Researcher: The target is Cmr5, a CRISPR type III-B/RAMP module-associated protein from Thermoprotei.

Target sequence: MEEKLLLYSVLECINQITSKCGSSTDIVKKVRSRARSIPSYSFTKGLVYSLVYIASRSSKDLVETGLKAQKCEEVINEIIMKKEVGNEEKSYAIYGAILLYIAKKLNIVNGNRFDDIIRDITKSPVAEIKMWSVLDWFKRFVEAYIRERE

Starting minibinder sequence: NELEELFKVFAEQMKSYKENFKVLLKVLKKQGRSEKHAKKIEKEVKEAVKNFKKLFKRFVKKYLKKVREEQ

The two are predicted to dock like this:
């Protein structure tokens, strides 16, 4: 059941990325780039480092939209509507918020504040191991649905 | 204990890799991906499984070191 929820949540979010942002836009390509690069940062430097890095390239507030959302659509809509935020910053925010949205749906983390999530993951190697699967499968399905330009 | 939870999670994730890989292959076929591209992705997923095993071993080692130091 939980393995199906991981997959359904990943596919939900990818569908919202492509439907709301377009499948070939700059922001979608940048999200694809984050999905492909961040797992290796997490493997070598740890998940906490990667989440802090994502927040530093965007903001805690934007990434926290993932912890408050009931649907991935809400995450995507909230971030893309920010007029003062460039596409690179939006791409980090979307990626980070999606990770936290899925983490909360899978009960890997609890809470609505970025700093509390960081503290929880720091205390729990189980949480980090579970999140590795989230990062990896999100990357794989992003690569399947969002093609690199030829 | 925490170690038992780590091993339980490892077993669950290994099973999930197998099942989710089947879904990924169906998606790639539906998206019209070439056989060459699908084989590349298959190779990368096998590497991801290897990395997952390394990560699991890393956390088991950290846990065992922590327990020893608390004694």
């Amino acid at each position: 059941m939980e393995e199906k929820l991981l997959l359904y949540s990943v596919l939900e979010c990818i569908n919202q990325i492509t439907s709301k942002c377009g499948s070939s836009t700059d922001i979608v390509k940048k999200v694809r780039s984050r999905a492909r690069s961040i797992p290796s940062y997490s493997f070598t430097k740890g998940l906490v480092y990667s989440l802090v890095y994502i927040a530093s390239r965007s903001s805690k507030d934007l990434v926290e939209t993932g912890l408050k959302a009931q649907k991935c659509e809400e995450v995507i809509n909230e971030i893309i509507m920010k007029k003062e935020v460039g596409n690179e910053e939006k791409s980090y925010a979307i990626y980070g918020a999606i990770l936290l949205y899925i983490a909360k749906k899978l009960n890997i983390v609890n809470g609505n504040r970025f700093d509390d999530i960081i503290r929880d993951i720091t205390k729990s190697p189980v949480a980090e191991i579970k999140m590795w699967s989230v990062l990896d499968w999100f990357k794989r399905f992003v690569e399947a649905y969002i093609r690199e330009r030829e | 204990n925490e170690l038992e939870e780590l091993f339980k999670v490892f077993a669950e994730q290994m099973k999930s890799y197998k099942e989710n890989f089947k879904v990924l292959l169906k998606v790639l076929k539906k998206q019209g991906r070439s056989e060459k591209h699908a084989k590349k992705i298959e190779k990368e997923v096998k590497e991801a499984v290897k990395n997952f095993k390394k990560l699991f071993k890393r956390f088991v080692k950290k846990y065992l070191k922590k327990v020893r130091e608390e004694q």

Modeller: All structures and outcomes here are predictions from a structural model, plausible but unconfirmed by measurement.

Researcher: The first round changes the binder's leucine 24 to isoleucine, in helix 1. How does it fare?

Modeller: It scores below the reference, meaning the best design so far, here the starting one. Both side chains rest against the target's Trp137, Arg140 and Phe141, but binder Gln31 and Arg33 each lose a hydrogen bond. Isoleucine branches closer to the backbone, which may shift how the helix sits. Leucine stays.

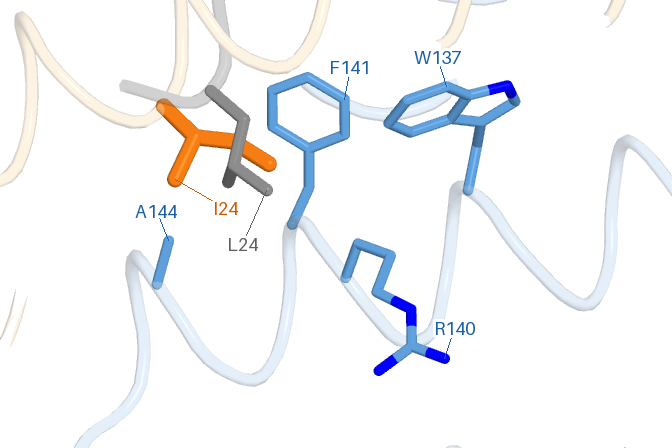
Leucine 24 to isoleucine, with the old side chain gray, the new one orange, and target Trp137, Arg140, Phe141 and Ala144 blue. Only one of the repeated predictions is pictured each time, with dashes for its possible hydrogen bonds; the text follows the consensus of the predictions, so the two can differ.

Researcher: What about glycine 32 to proline, in the binder's loop?

Modeller: The calculation disfavors it. Glycine only grazes target Arg147, and proline has no consistent partner. Binder Val23, Leu24 and Leu28 all lose some packing, so the rigid ring may distort the turn and displace the preceding helix.

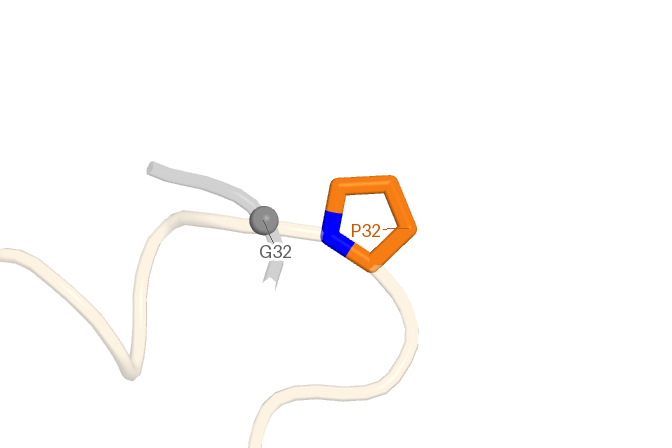
Glycine 32 to proline, with the old binder overlaid on the new pose.

Researcher: And lysine 54 to leucine, in helix 2?

Modeller: That is predicted to be neutral, so lysine is kept. Either residue lies against target Phe43, which suggests that the contact needs only a stretch of hydrocarbon and gains little from the charge.

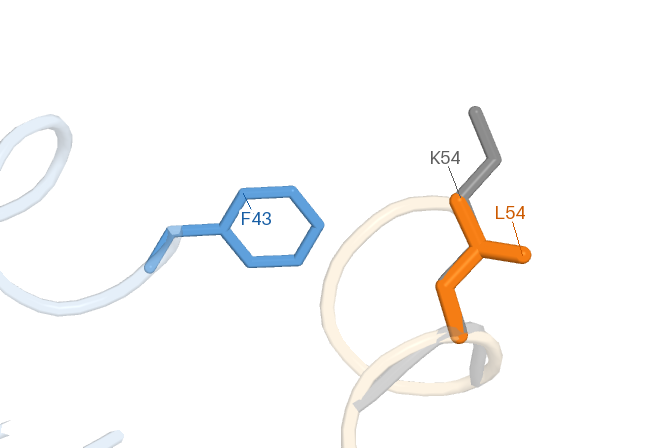
Lysine 54 to leucine, beside target Phe43.

Researcher: Back in helix 1, what does leucine 6 to glutamine do?

Modeller: It scores far below the reference. Leucine covers the target's Pro125 and Val126, whereas with glutamine the binder cannot be placed reliably. There are no new contacts to interpret, but a polar amide is probably a poor match for this nonpolar patch.

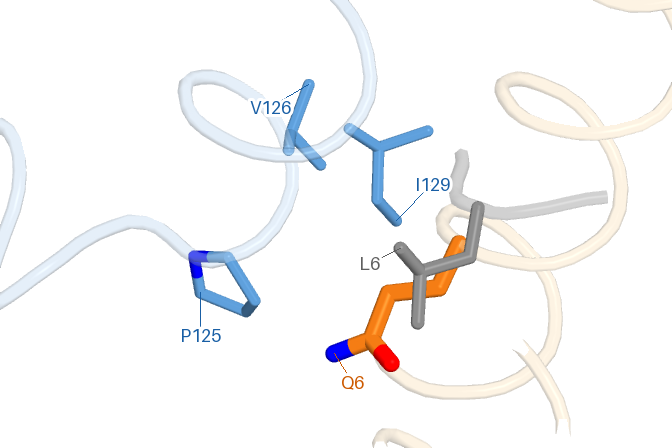
Leucine 6 to glutamine, with target Pro125, Val126 and Ile129.

Researcher: Further along that helix, asparagine 20 to glutamate?

Modeller: The substitution is predicted to be strongly deleterious. Asparagine sits against target Trp137, and the glutamate variant has no trustworthy bound arrangement. A longer, charged side chain may be hard to accommodate beside that ring.

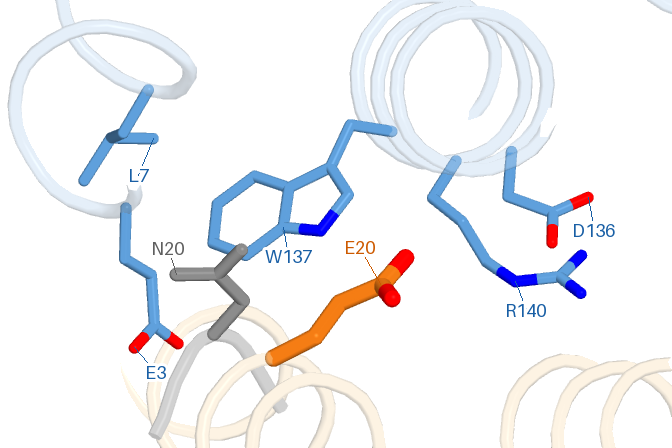
Asparagine 20 to glutamate, among target Glu3, Leu7, Asp136, Trp137 and Arg140.

Researcher: And asparagine 20 to phenylalanine?

Modeller: It is also strongly disfavored. The ring keeps the contact with target Trp137 and reaches Arg140 and Phe141, but binder Leu24 loses its hold on Trp137 and Arg140, and binder Val23 leaves target Leu7. Phenylalanine seems to crowd out its neighbours. Both replacements are larger than asparagine, so space may be the limit.

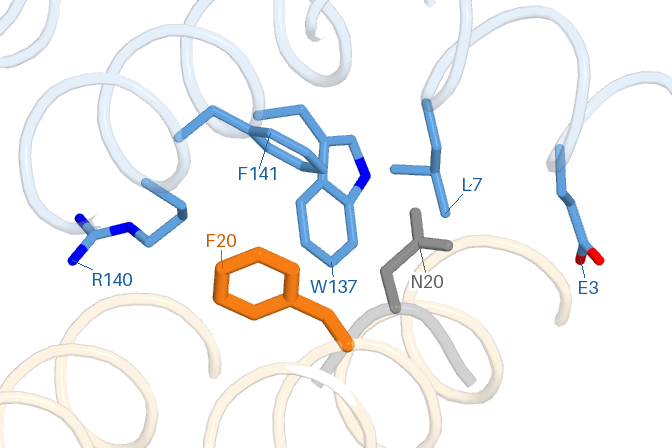
Asparagine 20 to phenylalanine, among target Glu3, Leu7, Trp137, Arg140 and Phe141.

Researcher: How does glutamate 44 to tyrosine, in helix 2, compare?

Modeller: It scores below the reference. Glutamate forms a salt bridge and a backbone hydrogen bond with target Arg140, while tyrosine merely leans on it. The charge pair appears to be worth more than relief from the like charge of nearby target Glu143.

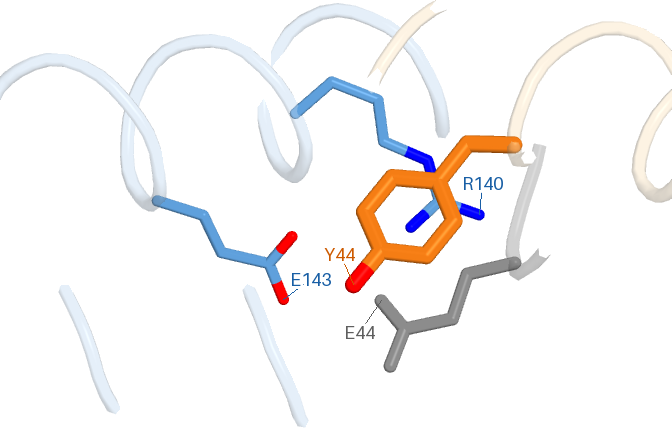
Glutamate 44 to tyrosine, with target Arg140 and Glu143.

Researcher: What happens with glutamate 5 to histidine, early in helix 1?

Modeller: The predicted effect is neutral. Glutamate rests on target Val126, and histidine hardly reaches it. Binder Val9 picks up that residue amid other gains and losses, so the original contact looks dispensable.

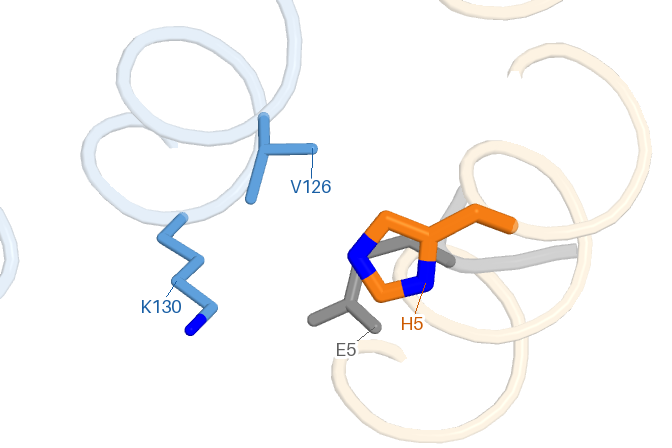
Glutamate 5 to histidine, near target Val126 and Lys130.

Researcher: In the same helix, phenylalanine 21 to valine?

Modeller: It scores about level with the reference and is not adopted. Phenylalanine only brushes target Trp137, while valine settles against it. Binder Val23, Leu28 and Gln31 lose packing, however, which may cancel any gain.

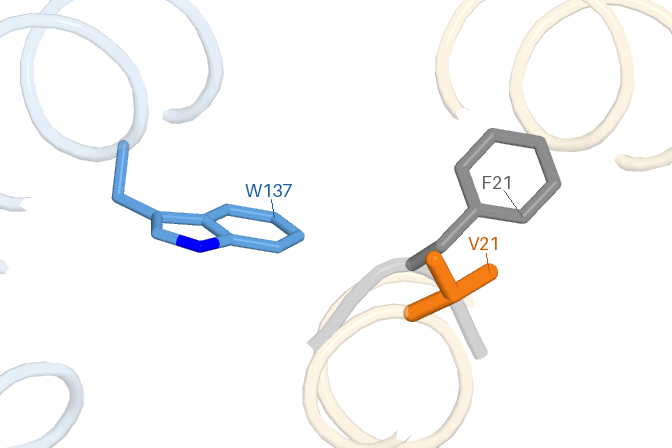
Phenylalanine 21 to valine, beside target Trp137.

Researcher: And glutamate 5 to valine?

Modeller: Again the prediction is neutral. Like histidine, valine makes only glancing contact with target Val126. Three quite different side chains fare alike, suggesting a tolerant position at the edge of the interface.

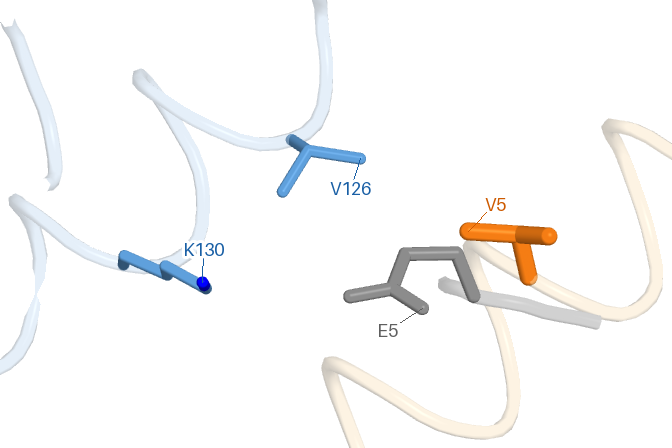
Glutamate 5 to valine, near target Val126 and Lys130.

Researcher: In the loop, what does arginine 33 to serine do?

Modeller: The calculation strongly disfavors it. Arginine donates hydrogen bonds to the backbone of target Glu143 and Ala144, near the end of a helix, and lies along target Arg147 despite their like charges. Serine just skims Arg147 and is probably too short to reach that backbone.

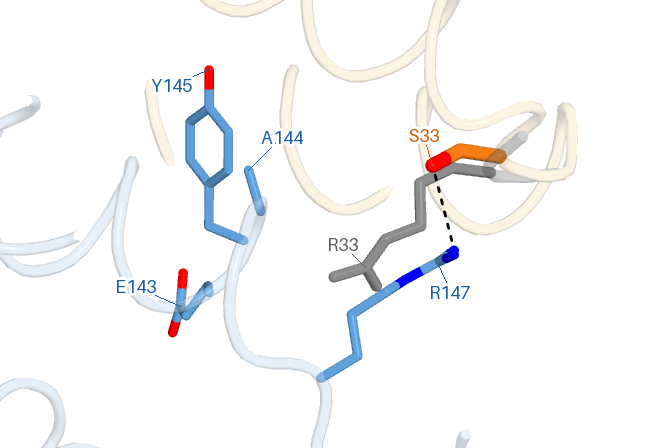
Arginine 33 to serine, with target Glu143, Ala144, Tyr145 and Arg147.

Researcher: What about arginine 33 to asparagine?

Modeller: That too scores far below the reference. Asparagine can donate hydrogen bonds, yet it keeps no stable contact with the target. Polarity alone seems insufficient. Arginine's reach probably matters, and its positive charge may suit the exposed carbonyls at the helix end.

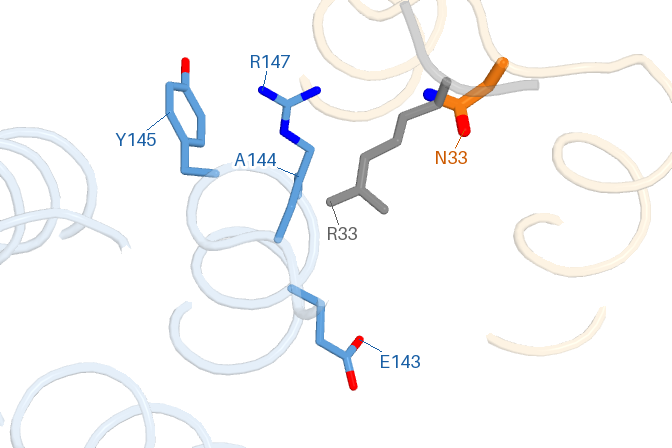
Arginine 33 to asparagine, with target Glu143, Ala144, Tyr145 and Arg147.

Researcher: How does the round with valine 9 to tyrosine, in helix 1, turn out?

Modeller: It is predicted to be deleterious. Both residues touch target Lys130, but with tyrosine, binder Leu6 loses target Pro125 and binder Leu55 loses target Ile129. The larger ring finds no new partner and may unsettle the surrounding packing.

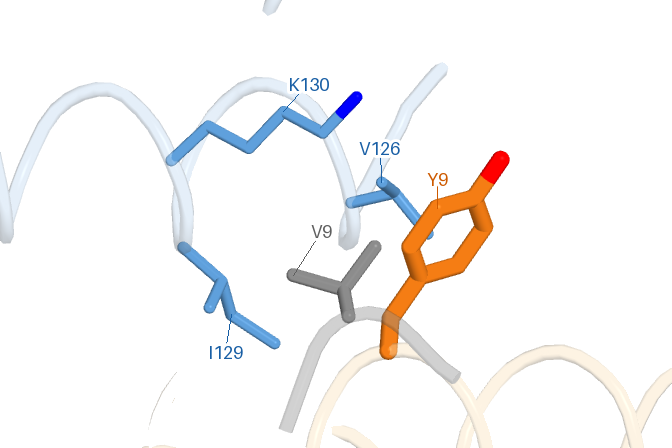
Valine 9 to tyrosine, with target Val126, Ile129 and Lys130.

Researcher: And tyrosine 17 to alanine, in the middle of that helix?

Modeller: It is heavily disfavored, so the starting design remains the reference. Tyrosine hydrogen-bonds to the target's Trp132 and Asp136 and presses against Trp137. Alanine retains only a faint touch on Trp137. Losing the ring and hydroxyl together probably removes a central anchor.

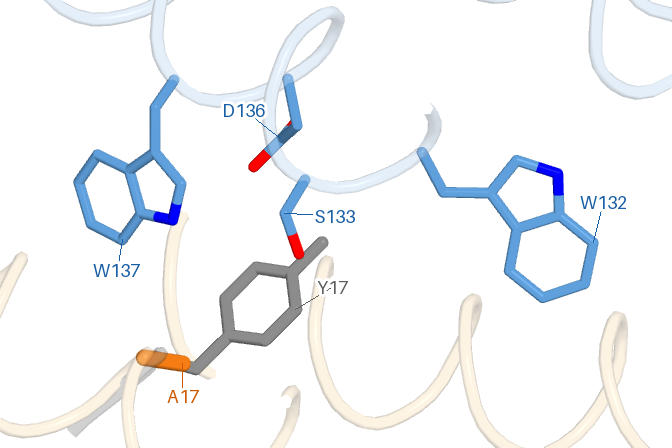
Tyrosine 17 to alanine, with target Trp132, Ser133, Asp136 and Trp137.

Researcher: What about histidine 37 to tyrosine, early in helix 2?

Modeller: It scores far above the reference and takes its place. Histidine has no lasting target contact, whereas tyrosine hydrogen-bonds to target Arg32 and the backbone of target Glu143. Its longer reach plausibly lets an unused position bridge two parts of the target. Binder Arg33 also gains a hydrogen bond to the backbone of target Ile146, though some contacts further along helix 2 are lost.

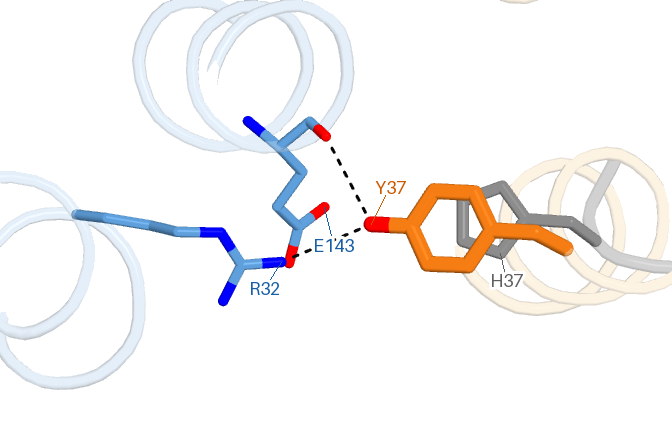
Histidine 37 to tyrosine, with target Arg32 and Glu143.

Researcher: With Tyr37 carried forward, what does alanine 48 to aspartate do in helix 2?

Modeller: The substitution is predicted to be beneficial, and this design becomes the reference. Alanine scarcely meets target Asp136 and Arg140. Aspartate lies against Asp136 and forms a salt bridge with Arg140, which binder Glu44 also engages. That attraction seems to outweigh both the like charge of Asp136 and a lost contact between binder Leu24 and target Trp137.

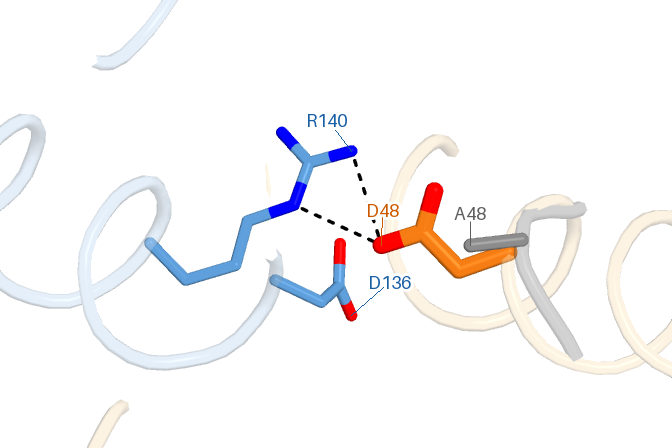
Alanine 48 to aspartate, with target Asp136 and Arg140.

Researcher: Which design comes out best overall?

Modeller: The one combining histidine 37 to tyrosine with alanine 48 to aspartate. It scores far above the start, and its interface is predicted with confidence.

Final sequence: NELEELFKVFAEQMKSYKENFKVLLKVLKKQGRSEKYAKKIEKEVKEDVKNFKKLFKRFVKKYLKKVREEQ

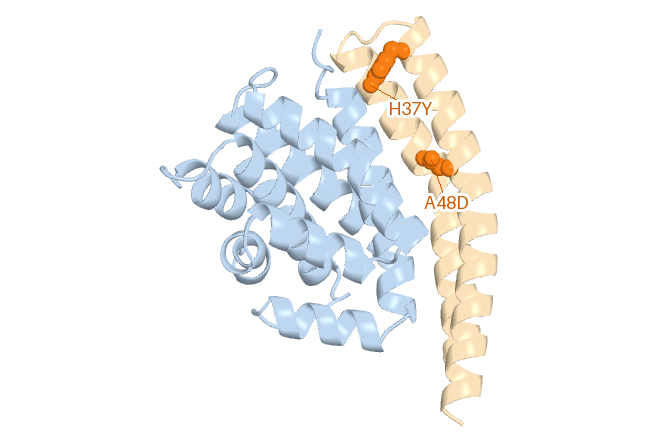
The final complex, with the target pale blue, the binder pale orange, and the substituted Tyr37 and Asp48 side chains as orange spheres.

Researcher: What does this target want from a binder?

Modeller: Along binder helix 1, the predictions favor nonpolar packing around a hydrogen-bonding aromatic residue. That means leucine at 6 for target Pro125 and Val126, tyrosine at 17 for target Asp136 and Trp137, and leucine at 24 for target Arg140 and Phe141. Compact side chains suit positions 9 and 20.

In the loop and helix 2, they favor glycine at 32, long hydrogen-bond donors to the target backbone around Glu143, namely Arg33 and Tyr37, and acidic residues at 44 and 48 to pair with target Arg140. Binder Phe52, Leu55 and Phe59 cover target Trp132 in the model, though no round tests them.

The calculation disfavors glutamine at 6, extra bulk at 9 or 20, isoleucine at 24, proline at 32, shortening 17 or 33, and trading the acid at 44 for tyrosine. Positions 5, 21 and 54 tolerate the substitutions tried, with no predicted gain.